Researcher: The target is a bacterial protein containing a LuxR-type helix-turn-helix domain. The site spans helical surfaces and adjoining loops, and the binder is a nanobody.

Target sequence: MSIQTSQNFELGFAQTYPNFTKNLVDTCDELSFQEIKICMCIKLSYSNVQIEKQLNISASTLSNMRSSIRKKMGLSRSQNLTTTILKI

Starting nanobody, numbered sequentially rather than by an antibody scheme: DVQLVESGGGLVQPGGSLRLSCAYSGSSSYIAKMDWYRQAPGKERELVAGISRSSRTGADSTNYADSVKGRFTISRDSAKNTVYLQMNSLKPEDTAVYYCNAIAFNSGLILNYWGQGTQVTVSS

This is the structural model for those sequences.
């Protein structure tokens, strides 16, 4: 049984960036679905507060998940996650 | 529109083995990755193993949590639309409900699916 996802966000995103999510998953196949959604929000230039609201998560949860994304993508301490996502 | 059905859980002694199956069916969605997660009582759901398929090349790639490397193996049988998790050298700490997860694309739309879960109990 599938778990319901928000259709409006995902549909609007796919219309704007039809290849981003496939490219992201091809680049980093360890990301969870929620981590992928965070990357989509970053691609749309959402602030941390906007991401928290979109995913209904706390600031500390978002901070932990951003750190997890950086580790999975192999980013060094000097590499900016947002800049990396925007290049995809 | 993708349906996932887990099976193969059960009660096993430490050191034993189980093979979990996740049968997938549904529409013409492209399944980009299938993962096994687990959740022990009072714990957060955690990734155990994953298998992904490149949209460009069709090549498969696997990944594992450090706690299961060398003991668990994920594999795919595309002819049977099934992903397997072979679990060897089981420990009491492996006791959990195991969930199959699929991330799929349908006409550019990303979709997330979960199975119902299968209980694995490792007890002395």
């Amino acid at each position: 049984m599938s778990i319901q996802t928000s259709q409006n966000f995902e549909l609007g995103f796919a219309q704007t960036y039809p290849n981003f999510t496939k490219n992201l998953v091809d680049t980093c196949d360890e990301l969870s679905f929620q981590e992928i959604k965070i990357c989509m929000c970053i691609k749309l230039s959402y602030s941390n507060v906007q991401i928290e609201k979109q995913l209904n998560i706390s600031a500390s949860t978002l901070s932990n998940m951003r750190s997890s994304i950086r580790k999975k993508m192999g980013l060094s301490r000097s590499q900016n996650l947002t800049t990396t996502i925007l290049k995809i | 529109d993708v349906q996932l059905v887990e099976s193969g859980g059960g009660l096993v002694q430490p050191g034993g083995s189980l093979r979990l199956s996740c049968a997938y069916s549904g529409s013409s969605s492209y399944i980009a990755k299938m993962d096994w997660y687990r959740q022990a009582p009072g714990k957060e759901r955690e990734l155990v193993a994953g298998i992904s398929r490149s949209s460009r090349t069709g090549a498969d790639s696997t990944n594992y949590a450090d706690s299961v490397k060398g003991r668990f193996t994920i594999s795919r049988d595309s002819a049977k639309n099934t992903v397997y998790l072979q679990m060897n050298s089981l420990k009491p700490e492996d006791t959990a409900v195991y969930y199959c997860n699929a991330i799929a694309f349908n006409s550019g739309l990303i979709l997330n699916y979960w199975g119902q879960g299968t209980q694995v109990t490792v007890s002395s």

Modeller: All structures and outcomes here are computed, not measured. Initially, the binder's CDR3 lies against target residues including Thr21, Val25 and Phe33, while CDR1 and CDR2 meet the target's acidic stretch around Asp26 and Asp29.

Researcher: The first variant has CDR3 edits: leucine in place of Phe105 and glutamine in place of Asn112. Phe105 rests on the target's Thr21, Lys22 and Val25, and Asn112 on its Phe33. Is it true that these would impair recognition?

Modeller: True, predicted recognition suffers, so the start remains the parent sequence, the best so far. Gln112 keeps its contact, but Leu105 no longer reaches Val25. Lost packing may matter, though the edits aren't separated here.

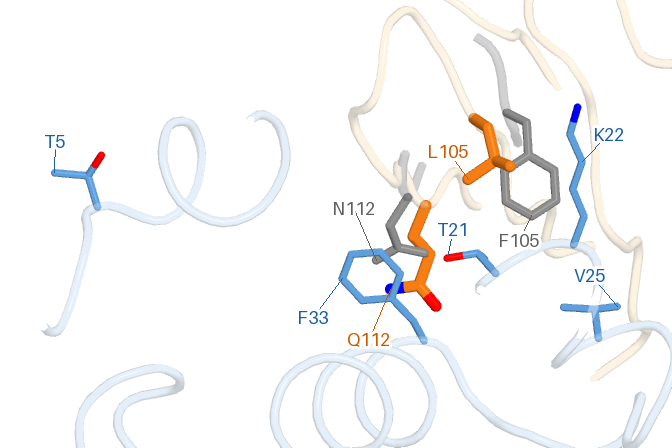
Leucine in place of Phe105 and glutamine in place of Asn112 near target Thr21, Lys22, Val25 and Phe33, with old side chains gray, new ones orange and target residues blue. Throughout, dashed lines are the polar contacts of just the one model drawn; some don't hold up in repeat predictions, and the text doesn't count them.

Researcher: In CDR2, Arg56 just grazes the target's Asp26. Does glutamate in place of Arg56 make a weaker binder?

Modeller: Yes, weaker in the prediction. Glutamate also only grazes Asp26, but it brings negative charge toward an acidic surface, where repulsion is plausible.

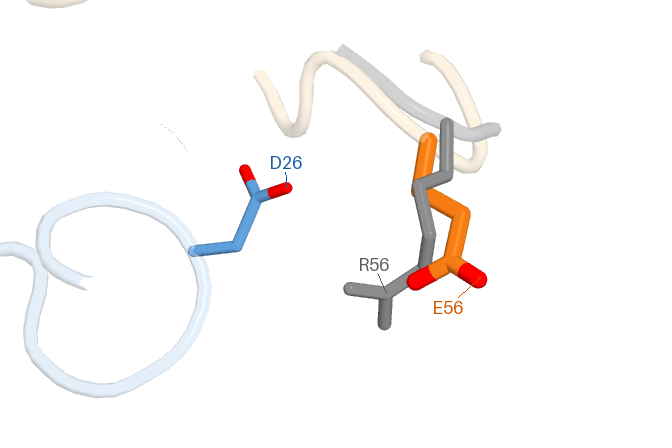
Glutamate in place of Arg56, beside target Asp26.

Researcher: In CDR3, Ile110 contacts the target's Glu10, Thr21, Phe33, Ile36 and Met40, while Leu111 skims its Gln7. Do valine in place of Ile110 and glycine in place of Leu111 bring stronger binding than the parent sequence?

Modeller: Yes, stronger binding is predicted, and both edits carry forward. Val110 gives up Ile36 but gains a backbone hydrogen bond to Gln7, while Gly111 makes little contact. The binder's Leu4, Tyr113 and Gln116 now meet the target's N-terminus, although its Lys33 loses a hydrogen bond to the target's Asp29 backbone. Smaller residues may let the loop settle differently, but neither edit can take sole credit.

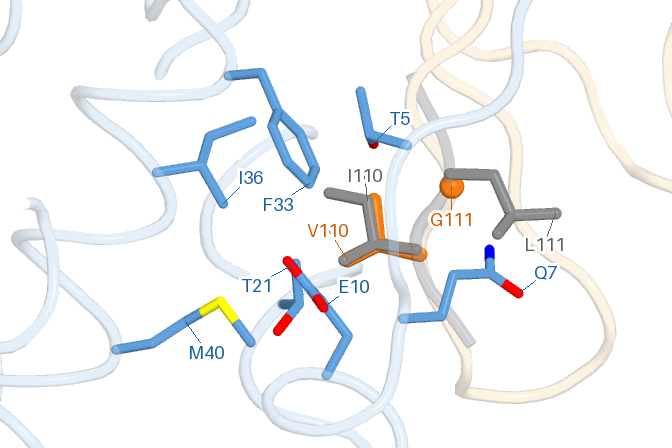
Valine in place of Ile110 and glycine in place of Leu111, with target Gln7, Glu10, Thr21, Phe33, Ile36 and Met40.

Researcher: Ser55 hydrogen-bonds to the target's Asp26 through side chain and backbone and touches its Lys22. CDR3's Ile103 sits on target Phe33 and Ile36. Evaluate glycine in place of Ser55 with leucine in place of Ile103: better, worse or equivalent?

Modeller: Much worse in the prediction, with no reliable binding arrangement. Glycine removes a hydrogen-bonding hydroxyl and leucine shifts the side chain's branch point. Either could be responsible.

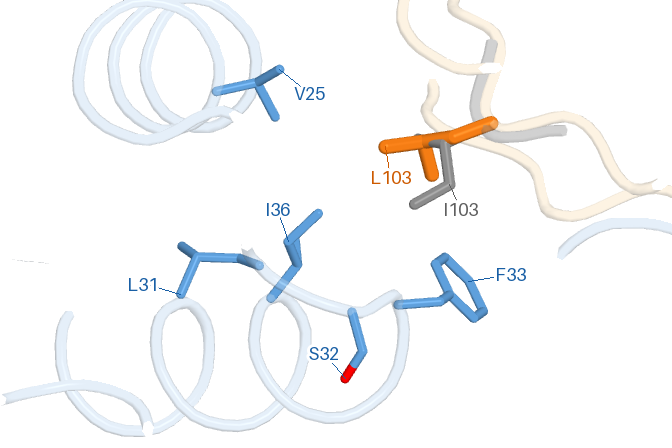
Leucine in place of Ile103, among target Val25, Leu31, Ser32, Phe33 and Ile36.

Researcher: Leu109 lies against the target's Gln7, Glu10 and Leu11, and Val110 against the patch around its Thr21 and Phe33. Is binding lost with lysine in place of Leu109 and serine in place of Val110?

Modeller: Yes, predicted binding declines sharply, and the nanobody cannot be placed with confidence. Making both side chains polar probably sacrifices hydrophobic burial, even with the target's Glu10 available to partner lysine.

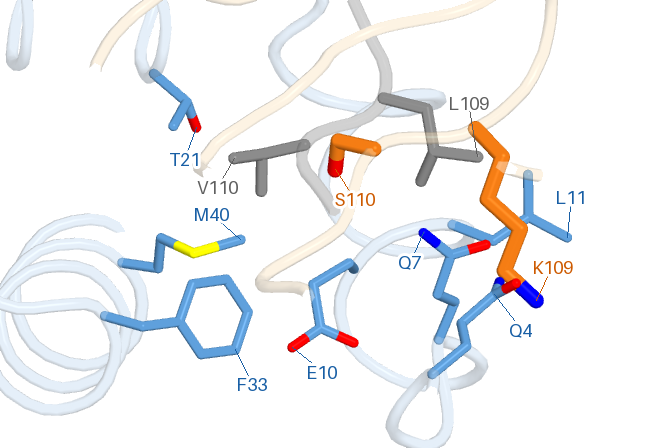
Lysine in place of Leu109 and serine in place of Val110, overlaid on the earlier design's pose near target Glu10, Leu11, Thr21 and Phe33.

Researcher: Phe105 currently rests on the target's Thr21 and Lys22. Will asparagine in place of Phe105 let the binder engage more strongly?

Modeller: No, it is expected to engage far less strongly, and no dependable pose emerges. A small polar amide probably cannot replace a broad ring lying on threonine's methyl group and lysine's hydrocarbon stem.

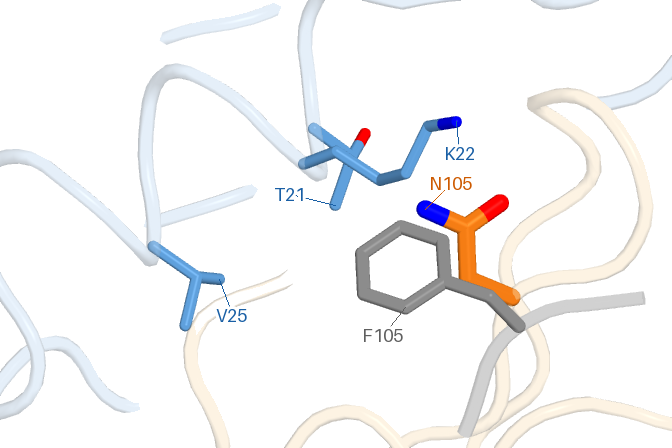
Asparagine in place of Phe105, with target Thr21, Lys22 and Val25.

Researcher: Asn112 leans on the target's Phe33. On its own, glutamine in place of Asn112 would impair recognition. True?

Modeller: True, according to the prediction. Gln112 still meets Phe33, but the binder's Val110 loses contact with target Glu10. The extra methylene may nudge the loop out of position.

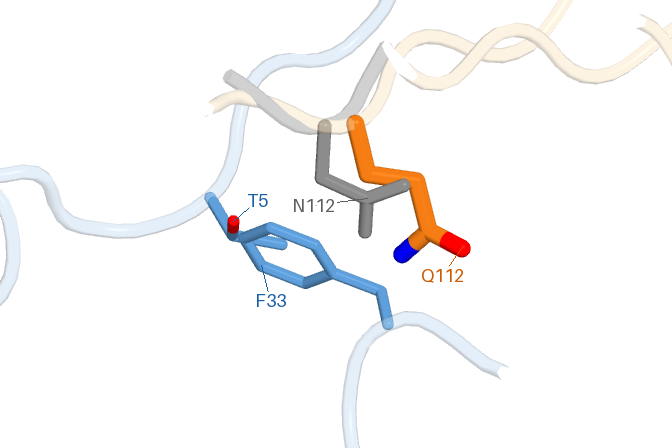
Glutamine in place of Asn112, with target Thr5 and Phe33.

Researcher: Lys33 in CDR1 now only brushes the target's Asp29, Glu30 and Leu31, and Ser54 in CDR2 brushes its Asp26. Do alanine in place of Lys33 and lysine in place of Ser54 weaken the binder?

Modeller: Yes, predicted binding is far weaker, and the pose becomes uncertain. Such light contacts don't explain the drop. Positive charge may matter specifically at binder position 33, or lysine may fit poorly at 54.

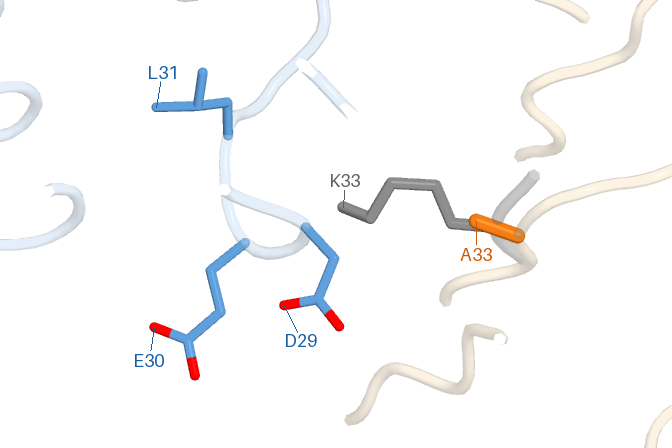
Alanine in place of Lys33, overlaid on the earlier design's pose beside target Asp29, Glu30 and Leu31.

Researcher: Return to Phe105, on the target's Thr21 and Lys22. Does leucine in place of Phe105, alone, give stronger binding than the parent sequence?

Modeller: No, modelled binding weakens. Leucine touches the same residues, so the contacts alone don't explain it. It may preserve the nonpolar character while covering less surface than the flat ring.

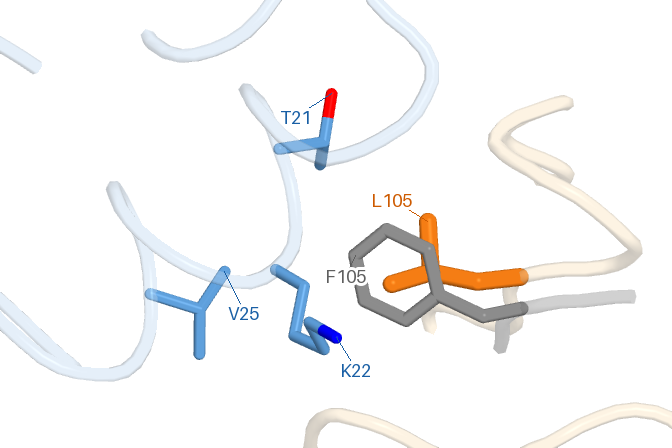
Leucine in place of Phe105, with target Thr21, Lys22 and Val25.

Researcher: Ser54 is barely in reach of the target's Asp26. Val110 hydrogen-bonds through its backbone to target Gln7 and contacts Glu10, Thr21, Phe33 and Met40. How do you rate tyrosine in place of Ser54 with isoleucine in place of Val110?

Modeller: As a much worse binder, by prediction. Tyr54 lands on target Asp29. Ile110 reaches Ile36 and keeps Thr21 and Phe33, but loses the other partners, and the binder's contacts with the target's N-terminus vanish. Added bulk at either position may shift the fit.

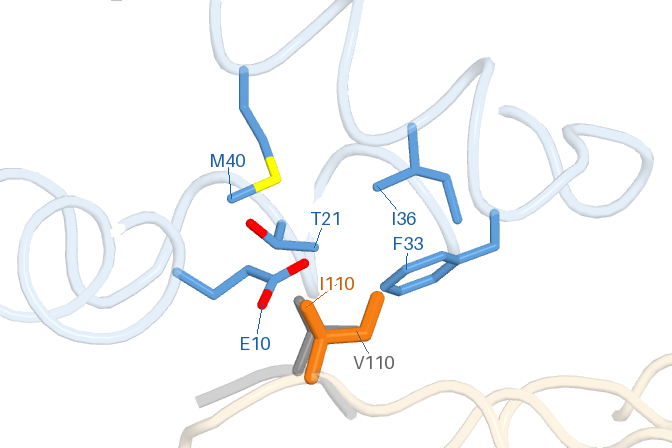
Isoleucine in place of Val110, with target Glu10, Thr21, Phe33, Ile36 and Met40.

Researcher: Ala32 in CDR1 skims the target's Val25, and Gly111 skims its Gln7 and Phe33. Is binding lost with threonine in place of Ala32 and proline in place of Gly111?

Modeller: Yes, computed binding falls steeply, leaving no trustworthy pose. Proline could restrict CDR3's backbone, or threonine could crowd CDR1. This pair can't tell us which.

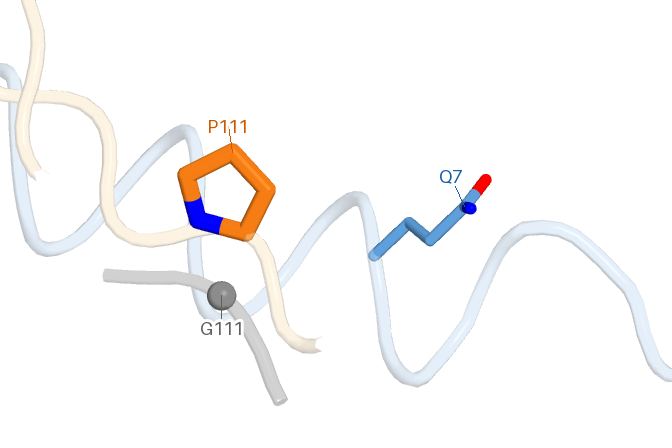
Proline in place of Gly111, near target Gln7.

Researcher: In CDR1, Tyr30 has no consistent target contact, and Lys33 only brushes the target's Asp29, Glu30 and Leu31. Will tryptophan in place of Tyr30 and arginine in place of Lys33 strengthen engagement?

Modeller: Yes, stronger engagement is predicted, and both join the parent sequence. Arg33 hydrogen-bonds to the target's Asp29 backbone, while Trp30 has no consistent contact here. Arginine's reach and charge plausibly suit this acidic loop, but tryptophan may contribute too.

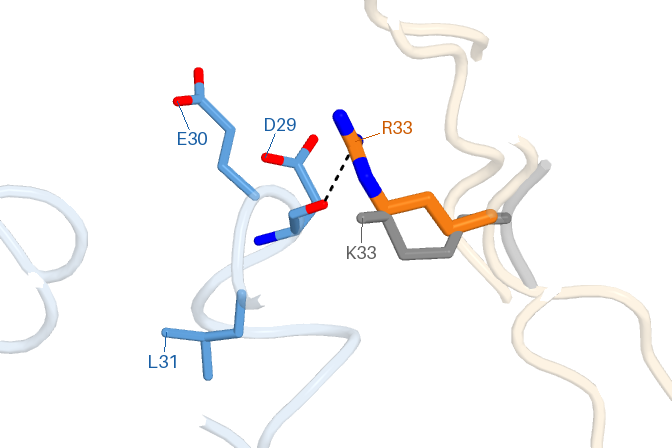
Arginine in place of Lys33, beside target Asp29, Glu30 and Leu31.

Researcher: In this parent sequence, Phe105 covers the target's Thr21, Lys22 and Val25. Tyrosine in place of Phe105 would impair recognition. True?

Modeller: True, and severely in the prediction. Tyrosine keeps only Lys22. Contacts gained elsewhere, including binder Arg33 with target Glu30 and binder Val110 with target Met40, don't compensate. The hydroxyl may be hard to accommodate on this nonpolar patch, displacing the ring.

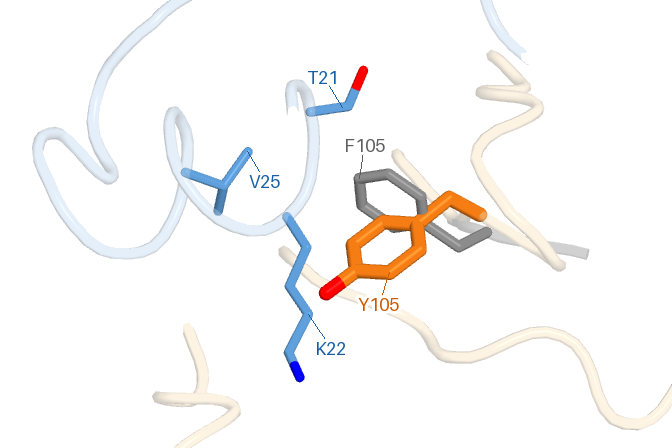
Tyrosine in place of Phe105, with target Thr21, Lys22 and Val25.

Researcher: Ser54 grazes the target's Asp26, which Ser55 holds through side-chain and backbone hydrogen bonds. Do asparagine in place of Ser54 and tyrosine in place of Ser55 make a weaker binder?

Modeller: Yes, it is predicted to be weaker. Asn54 hydrogen-bonds to Asp26's backbone, Tyr55 meets target Lys22, and the binder's Arg56 and Ser61 gain hydrogen bonds to Asp26 and Asp29, respectively. However, position 55 keeps only its backbone bond, so the serine's well-placed hydroxyl may be worth more than these additions.

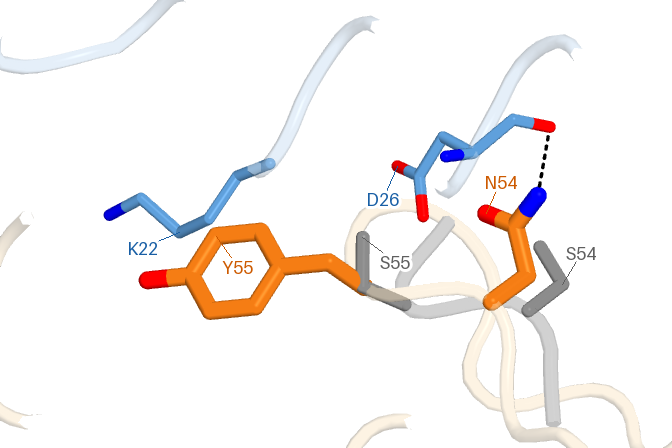
Asparagine in place of Ser54 and tyrosine in place of Ser55, with target Lys22 and Asp26.

Researcher: Ser28 in CDR1 has no regular target partner, and Asn112 rests on the target's Phe33. Do isoleucine in place of Ser28 and glutamine in place of Asn112 improve on the parent sequence's binding?

Modeller: No, predicted binding weakens. Ile28 finds no regular partner either, and Gln112 stays on Phe33. The contacts offer no explanation, though the result agrees with glutamine's earlier cost on its own.

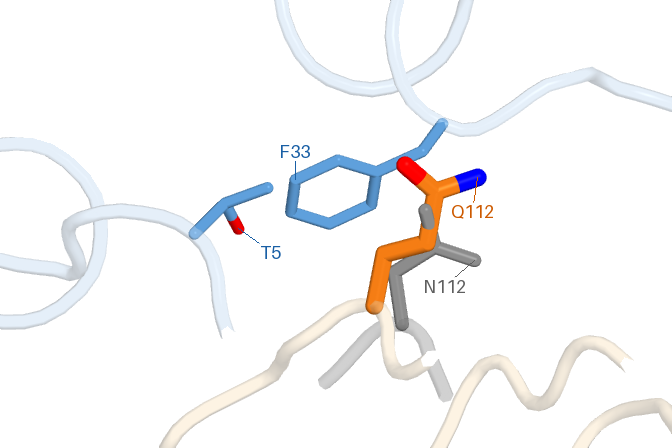
Glutamine in place of Asn112, alongside target Thr5 and Phe33.

Researcher: Phe105 lies on the target's Thr21, Lys22 and Val25, and Val110 on its Thr21 and Phe33. Evaluate glutamine in place of Phe105 with asparagine in place of Val110.

Modeller: A far worse binder is predicted, without a credible docked position. Both edits put amides on largely nonpolar surface, where shedding water probably costs more than it returns.

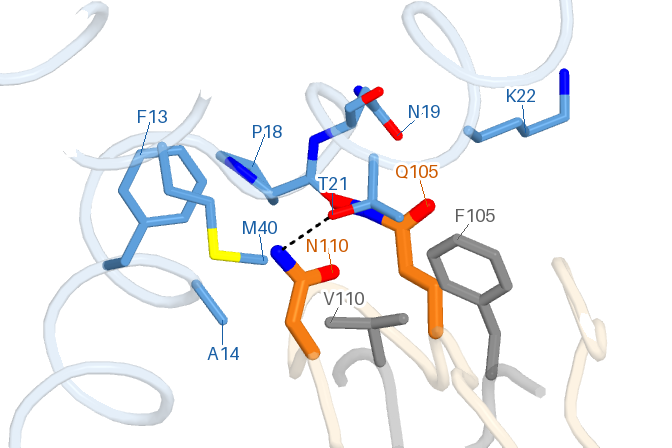
Glutamine in place of Phe105 and asparagine in place of Val110, near target Pro18, Thr21, Lys22 and Met40.

Researcher: Gly108 in CDR3 makes only glancing contact with the target's Ala14. Is binding lost with serine in place of Gly108?

Modeller: No, predicted binding improves, and the edit is kept. Ser108 rests against the target's Pro18 and hydrogen-bonds to its backbone. A small hydroxyl seems well suited to reaching this loop carbonyl without crowding, and serine may also steady CDR3.

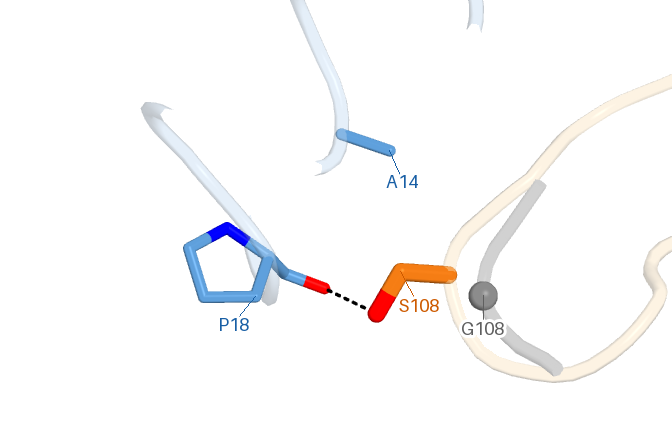
Serine in place of Gly108, with target Ala14 and Pro18.

Researcher: Ile103 contacts the target's Ser32, Phe33 and Ile36, and Leu109 its Glu10 and Leu11. Will methionine in place of Ile103 and asparagine in place of Leu109 let the binder engage more strongly?

Modeller: No, far less strongly in the prediction, with no well-supported pose. Methionine trades a compact branch for a flexible chain, and asparagine removes hydrophobic surface. Either or both could undermine the packing.

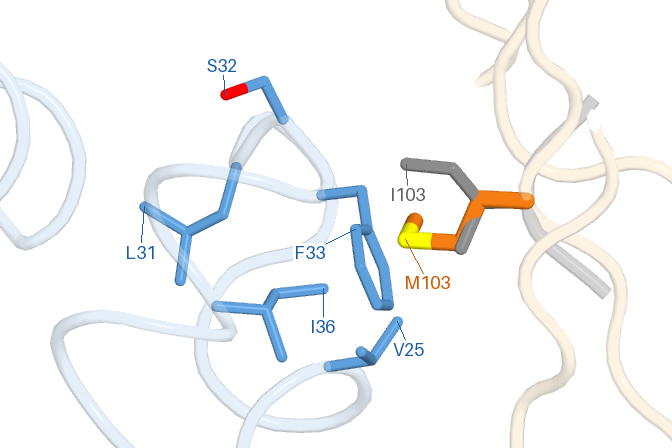
Methionine in place of Ile103, among target Val25, Leu31, Ser32, Phe33 and Ile36.

Researcher: Which design is best overall?

Modeller: The one carrying Trp30, Arg33, Ser108, Val110 and Gly111. It is predicted to bind far better than the start, with a confidently modelled interface.

Final sequence: DVQLVESGGGLVQPGGSLRLSCAYSGSSSWIARMDWYRQAPGKERELVAGISRSSRTGADSTNYADSVKGRFTISRDSAKNTVYLQMNSLKPEDTAVYYCNAIAFNSSLVGNYWGQGTQVTVSS

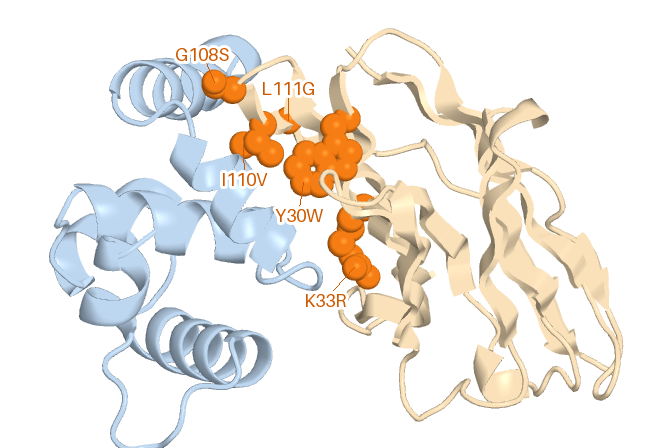
The whole final complex, with the target pale blue, the binder pale orange and side chains that differ from the start as orange spheres.

Researcher: What does this target want from a binder?

Modeller: The predictions favor closely fitted nonpolar side chains in CDR3. The binder's Phe105 covers target Thr21, Lys22 and Val25, and every replacement tried fares worse. Its Ile103 and Val110 meet target Phe33, and its Leu109 lies on target Glu10 and Leu11, though evidence for these three comes from paired edits. Alongside them, the binder does best with serine at 108 for the target's Pro18 backbone, asparagine at 112 for its Phe33, and glycine at 111 accompanying Val110.

At the acidic stretch, the predictions favor hydrogen-bond donors and positive charge. The binder's Arg33 and Ser52 bond to target Asp29, and its Ser55 to Asp26, which also forms a salt bridge with binder Arg56. In the final model, the binder's Trp30 also lies across target Lys22, Val25 and Asp26.

The predictions argue against negative charge at binder position 56, a longer amide at 112, and a smaller or more polar residue at 105. With less certainty, they also disfavor polar residues at 109 and 110, bulk at 54 and 55, and proline at 111.